# Mutations in a minibinder against a Roseobacter NIPSNAP family protein

Target, a NIPSNAP family containing protein from Roseobacter: MITCTVRYEIDPAKLDAFERYARFWLYKIPAMGGTHHGYHMPHEGPNDIAYCHFSFPSLAAYEDYRARMWEDAECLAAYAFATETQCIRRYDRSFTRPVLDGKTPAELGLM

Starting minibinder: SSFEFYKDAAAIKEFFDILRRDGADAAEEYIRELREAGEVEPELLRFFAAVVEELREEGKLDPF

Predicted starting complex, target first:
């Protein structure tokens, strides 16, 4: 399993637009074979930084998801929405290997 | 779940099909055709233009 983390620099005047964008991906990533771990909006600290985390079984599965995204009208509309609202100023993606690897702590014998 | 960001999903898909199949110049011609026809919202035409600009400047598209 591989986890994608996205660090977003957002426009703090457009938090509502970004949250609408985030709610779409909370729905869509699972519909496309991923697991979404959530979006985290600014609360205390910087007023313009958000994070999300989601996983796929492999980098190959992630690459397949990105290719299918280009053929999906809802995904393209979300890209249009984020572009037109300018709610995202900058982003970084990174990939890590999760220790739980899709299991619960109980399944790993940690409880 | 029904997430509606735009009502013109078919036009959005057609634009990206043209862009992938025939490249940026063909996609710009399609934008001009849509503008002349007046059947597509100006916001969507601005988005299509921004996509072509990103592709020309960066050499790739990388949706958020």
């Amino acid at each position: 399993m591989i986890t994608c983390t996205v660090r977003y620099e957002i426009d703090p005047a457009k938090l509502d637009a970004f949250e609408r964008y985030a709610r779409f991906w909370l729905y869509k990533i699972p519909a496309m074979g991923g697991t979404h771990h959530g979006y985290h909006m600014p609360h205390e600290g910087p007023n313009d930084i958000a994070y999300c985390h989601f996983s796929f079984p492999s980098l190959a599965a992630y690459e397949d998801y990105r290719a299918r995204m280009w053929e999906d009208a809802e995904c393209l509309a979300a890209y249009a929405f984020a572009t037109e609202t300018q709610c995202i100023r900058r982003y970084d993606r990174s990939f890590t290997r999760p220790v739980l690897d899709g299991k619960t702590p109980a399944e790993l014998g940690l409880m | 779940s029904s997430f509606e960001f735009y009502k013109d999903a078919a036009a959005i898909k057609e634009f990206f099909d043209i862009l992938r199949r025939d490249g940026a110049d063909a996609a710009e011609e399609y934008i001009r055709e849509l503008r002349e026809a007046g059947e597509v919202e100006p916001e969507l035409l601005r988005f299509f233009a921004a996509v072509v600009e990103e592709l020309r400047e960066e050499g790739k598209l990388d949706p958020f």

All structures and effects described here are model predictions, plausible but untested by experiment.

## Step 1: F3->E

F3->E reduced predicted binding relative to the starting design, and was not kept. In the binder's N-terminal loop, F3 had rested against target R23, F24 and Y27. The glutamate variant could not be placed reliably, but an acid may be unwelcome beside this partly aromatic patch.

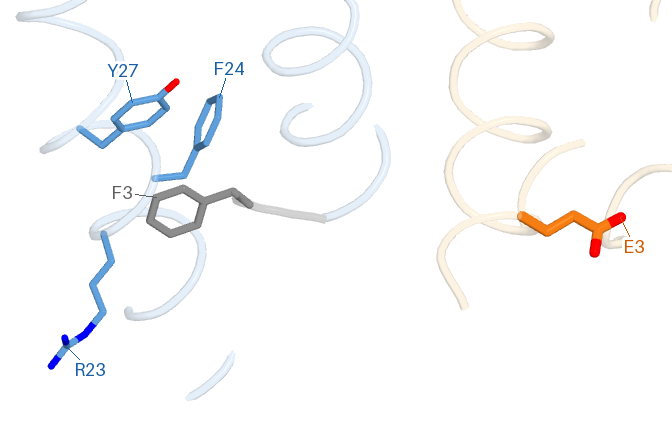
F3->E laid onto the earlier pose, with the old side chain gray, the new one orange and target R23, F24 and Y27 blue. Each close-up shows one of several predicted models, with close polar atoms joined by dashes; the text goes by what most predictions agree on, which may be fewer bonds.

## Step 2: F64->Y

F64->Y greatly improved predicted binding and became the best design so far. The binder's C-terminal ring still lay against target Y79, A82, I88 and Y91, and the backbone still bonded to R93. A new hydrogen bond to target T83 suggests that the added hydroxyl helped, although contacts elsewhere also shifted.

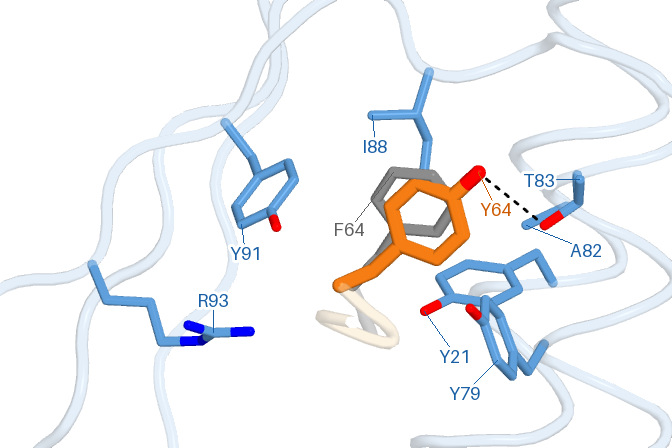
F64->Y with target Y79, A82, T83, I88 and Y91.

## Step 3: Y64->I

Y64->I was predicted to be strongly deleterious, so tyrosine stayed. Isoleucine touched target Y21 and held the backbone bond to R93, but gave up the ring's packing and the T83 bond. A short, branched side chain probably cannot fill this site.

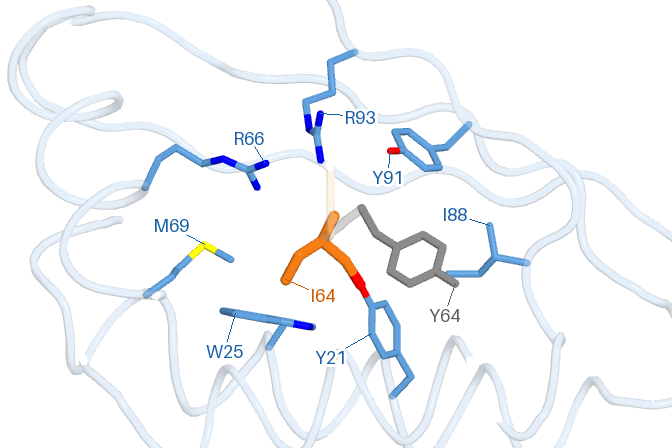
Y64->I with target Y21, I88, Y91 and R93.

## Step 4: P63->D

Predicted binding fell sharply with P63->D, which was discarded. In the binder's C-terminal loop, proline had nestled against target M69, W70 and Y79. Aspartate instead formed a salt bridge with target R66 and a backbone bond to Y91, apparently a poor trade for hydrophobic packing.

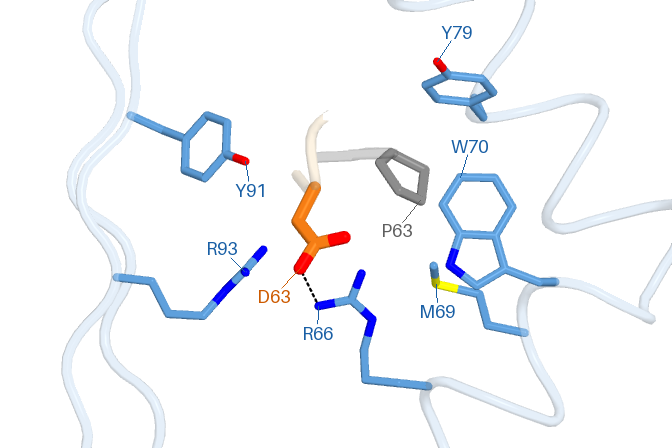
P63->D with target R66, M69, W70, Y79 and Y91.

## Step 5: F5->L

F5->L greatly reduced predicted binding and was dropped. From the binder's N-terminal loop, F5 had contacted target R20, Y21, F24, A77, A78 and F81. Leucine may fit poorly between these helices, but without a trustworthy model of the variant complex, the cause remained uncertain.

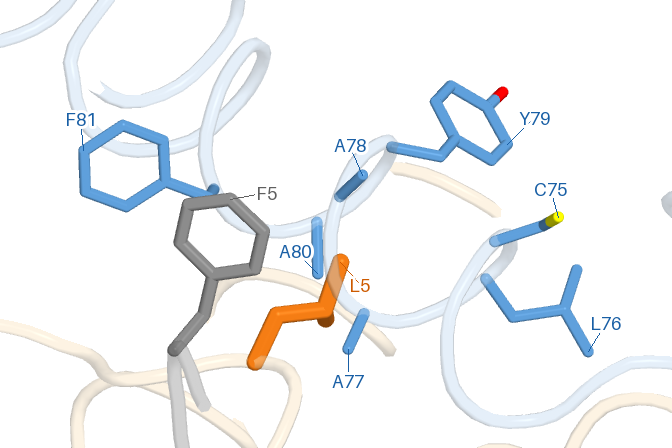
F5->L laid onto the earlier pose, with target A77, A78 and F81.

## Step 6: E43->Q

E43->Q was predicted to be neutral and was not adopted. Glutamate in the binder's third helix had only grazed target E84, whereas glutamine packed against it. Removing a charge beside another acid brought no evident gain at this peripheral position.

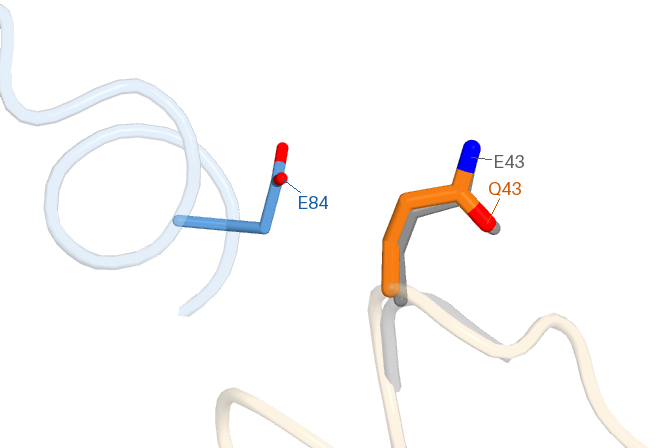
E43->Q beside target E84.

## Step 7: K13->L

Predicted binding improved with K13->L, which joined Y64 in the best design so far. In the binder's first helix, lysine had touched target E71, A73 and L76; leucine retained E71 and A73. Target E71 also lost both an unfavorable approach to binder D17 and a salt bridge with binder R20. Relieved repulsion or leucine's helix preference may have helped, but the contacts did not settle this.

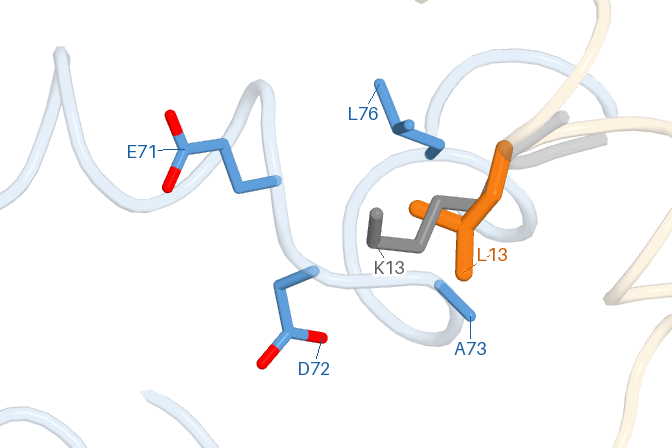
K13->L with target E71, A73 and L76.

## Step 8: F3->P

F3->P left predicted binding essentially unchanged, and phenylalanine was retained. Proline made no lasting contact, abandoning target R23, F24 and Y27. That packing therefore seemed dispensable, suggesting that the earlier glutamate brought a liability of its own.

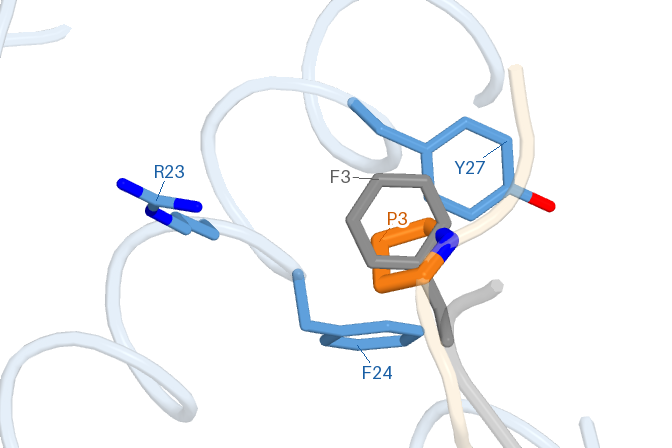
F3->P with target R23, F24 and Y27.

## Step 9: Y64->W

Y64->W was predicted to be neutral, so tyrosine remained. Tryptophan kept target I88 and Y91 and reached Y21, but lost Y79, A82 and the T83 bond. The binder's N-terminus gained contacts, while its D62 lost a salt bridge with target R93. A larger ring, or these shifts, may have compensated for the missing hydroxyl.

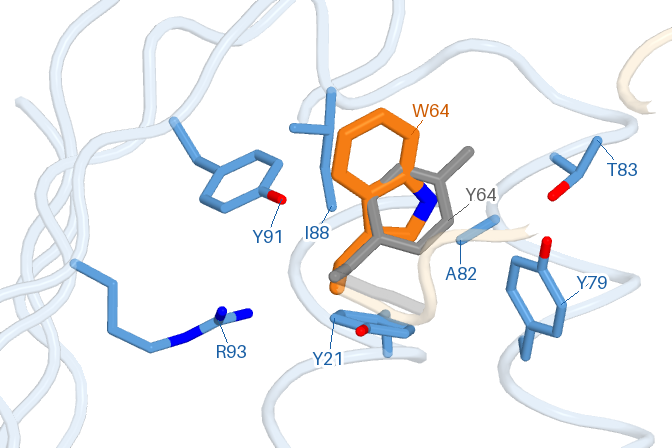
Y64->W with target Y21, Y79, T83, I88 and Y91.

## Step 10: D62->L

D62->L was predicted to be highly deleterious and was rejected. This aspartate in the binder's C-terminal loop had formed salt bridges with target R66 and R93 and a hydrogen bond to Y91. Leucine managed only a backbone bond to Y91, and binder Y64 lost its bond to target T83. The paired arginines likely need an acidic partner.

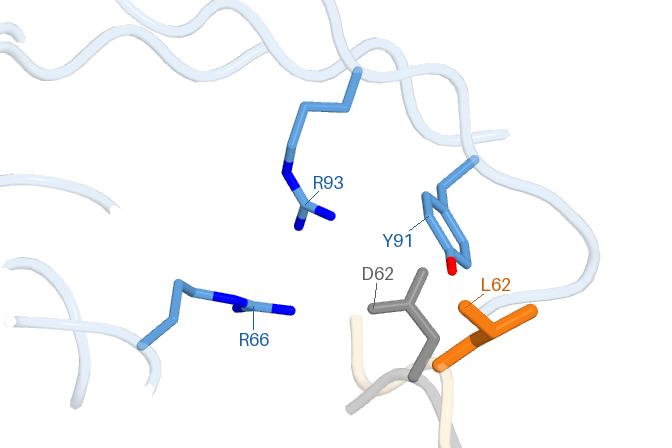
D62->L with target R66, Y91 and R93.

## Step 11: L61->M

Predicted binding was much reduced by L61->M, and leucine was kept. Both side chains packed on target W70 from the binder's C-terminal loop, so the contacts did not explain the loss.

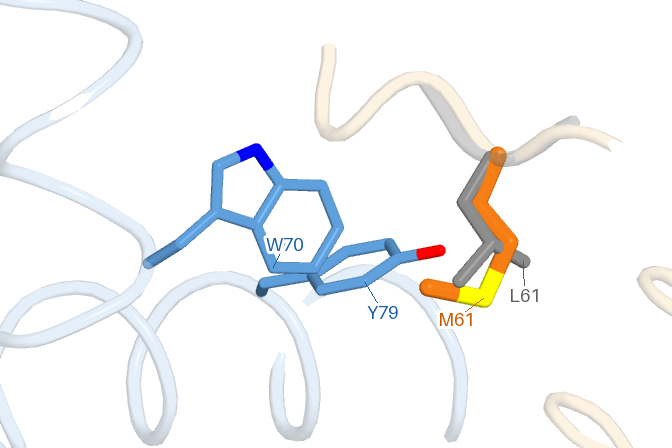
L61->M with target W70 and Y79.

## Step 12: P63->L

P63->L also greatly reduced predicted binding and was set aside. Leucine preserved proline's packing on target M69, W70 and Y79 and even made backbone bonds to R66 and R93. The contacts offered no explanation, though its longer side chain may have strained the fit.

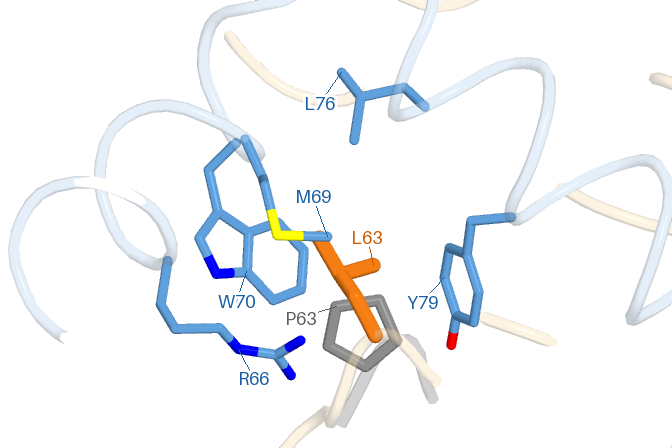
P63->L with target R66, M69, W70 and Y79.

## Step 13: F47->S

F47->S was predicted to be beneficial and was carried forward with L13 and Y64. In the binder's third helix, phenylalanine had covered target Y79, A80, T83 and E84, with a backbone bond to E84. Serine touched only A80 and E84. The smaller residue perhaps let the two helices settle together more comfortably.

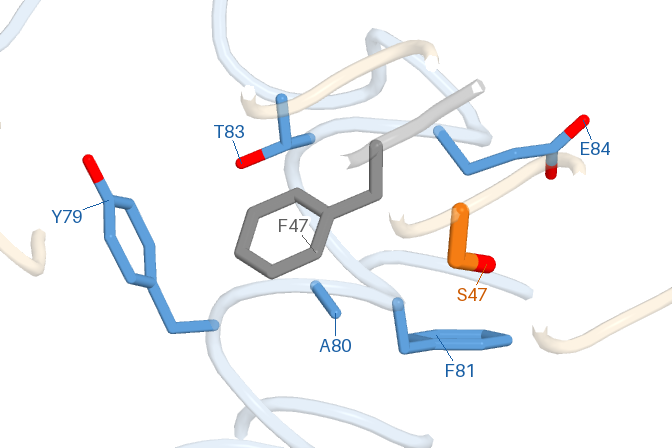
F47->S with target Y79, A80, T83 and E84.

## Step 14: P63->V

With P63->V, predicted binding was about unchanged, and proline stayed. Valine kept the packing on target M69, W70 and Y79 and the backbone bonds to R66 and R93, and added W25, while binder E54 and D62 lost some hydrogen bonds. Compactness may distinguish valine from leucine, although leucine was tried before S47 was introduced.

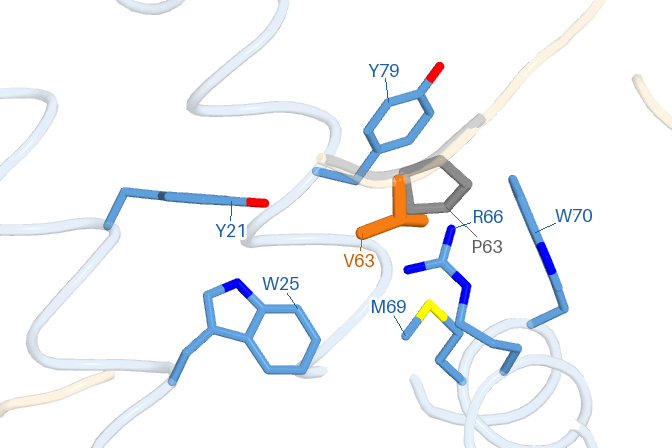
P63->V with target W25, M69, W70 and Y79.

## Step 15: S47->A

S47->A was predicted to be neutral and was not taken up. Alanine touched target A80 and E84 just as serine had, and binder Y6 gained contact with A80. Small size, more than the hydroxyl, thus seemed to explain serine's benefit.

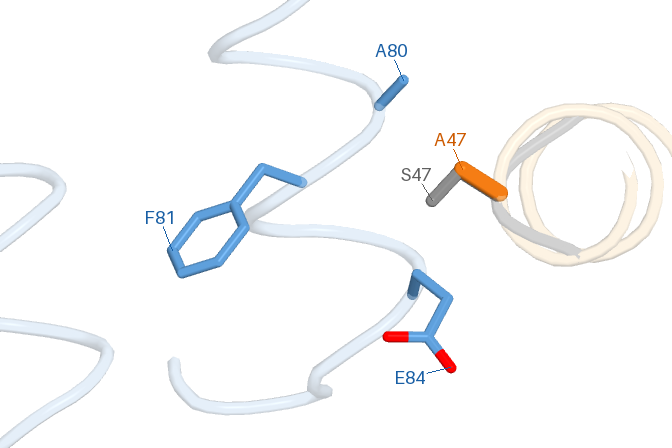
S47->A with target A80, F81 and E84.

## Step 16: F5->I

Predicted binding was effectively unchanged by F5->I, leaving phenylalanine in place. Isoleucine still packed on target F24, A78 and F81. It lost packing on target R20 and A77, but took over binder E4's backbone bond to that arginine. A ring therefore appeared unnecessary, and leucine's poor showing may have reflected its different branching.

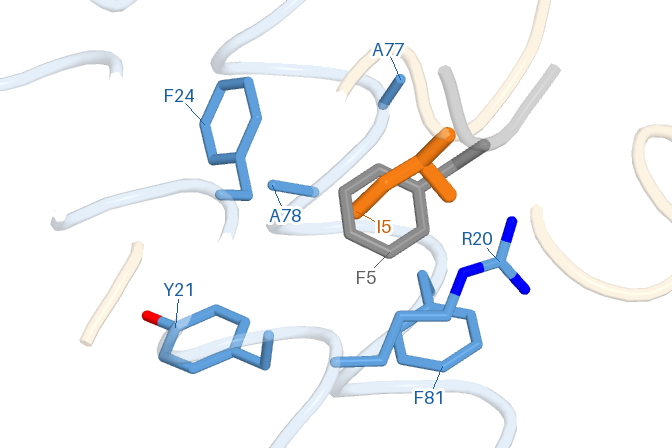
F5->I with target R20, F24, A77, A78 and F81.

## Step 17: E54->Q

E54->Q was predicted to be neutral and was not retained. From the binder's third helix, glutamate had hydrogen-bonded to target Y79 and T83. Glutamine kept the Y79 bond and packed against both, suggesting that the charge mattered little.

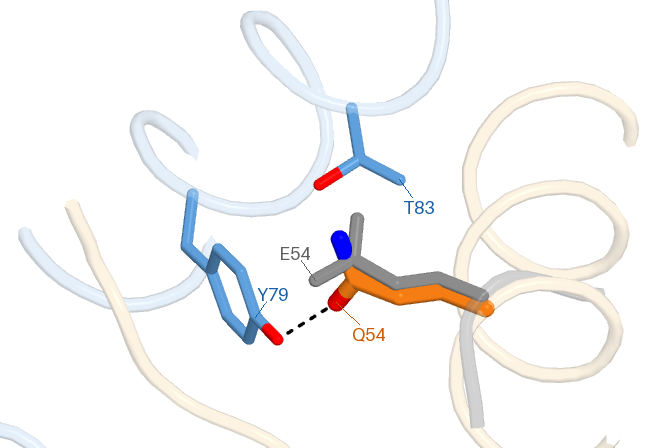
E54->Q with target Y79 and T83.

## Step 18: E54->V

E54->V likewise left predicted binding about unchanged, so glutamate remained. Valine only brushed target Y79 and T83 and bonded to neither. Glutamate's hydrogen bonds may have done little more than repay the cost of shedding water.

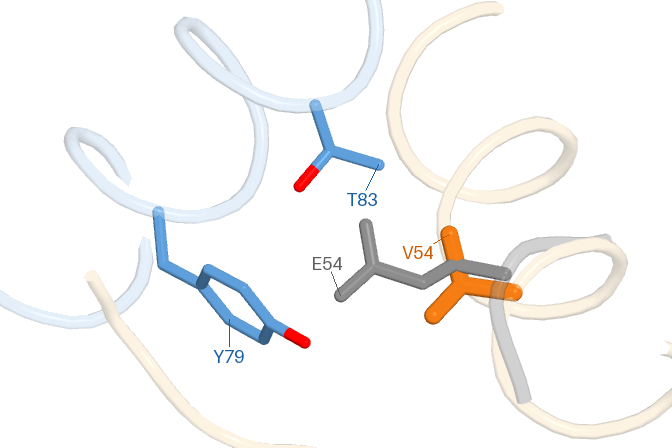
E54->V with target Y79 and T83.

## The final design

The best design overall carried K13->L + F47->S + F64->Y. Its predicted binding was greatly improved over the start, and its interface was modelled with confidence.

Final sequence: SSFEFYKDAAAILEFFDILRRDGADAAEEYIRELREAGEVEPELLRSFAAVVEELREEGKLDPY

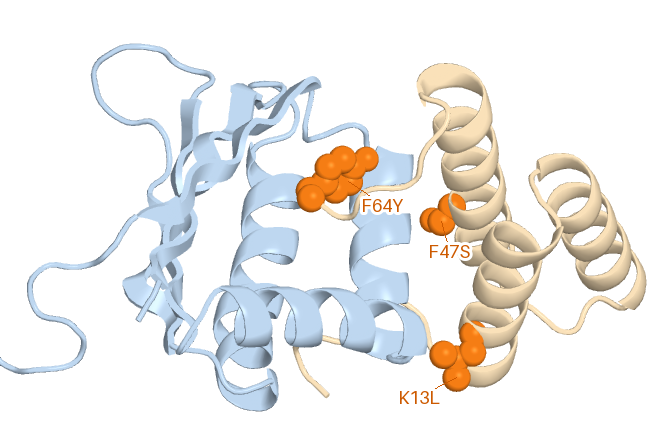
The final complex, with the target pale blue, the binder pale orange and the side chains of K13->L + F47->S + F64->Y as orange spheres.

## What this target wants from a binder

The predictions depended most heavily on the binder's C-terminal loop. They favored leucine at 61 against target W70, aspartate at 62 between target R66 and R93, and compact proline or valine at 63 against target M69, W70 and Y79. At 64 they favored tyrosine, which packed near target I88 and Y91 and bonded to T83, or tryptophan.

At the other end of the binder, position 5 suited phenylalanine or isoleucine against target F24, A78 and F81. Between these anchors, the predictions preferred leucine over lysine at 13, and serine or alanine at 47 facing target A80 and E84. Binder positions 43 and 54 tolerated the changes tried, while I12 and F16 packed on target L76 but were never varied.

The predictions argued against glutamate at binder position 3, leucine at 5, 62 or 63, methionine at 61, aspartate at 63 and isoleucine at 64. Phenylalanine was second-best to the alternatives retained at 47 and 64. Side-chain shape appeared to matter throughout the anchors, where even swaps between similar hydrophobic residues could sharply reduce predicted binding.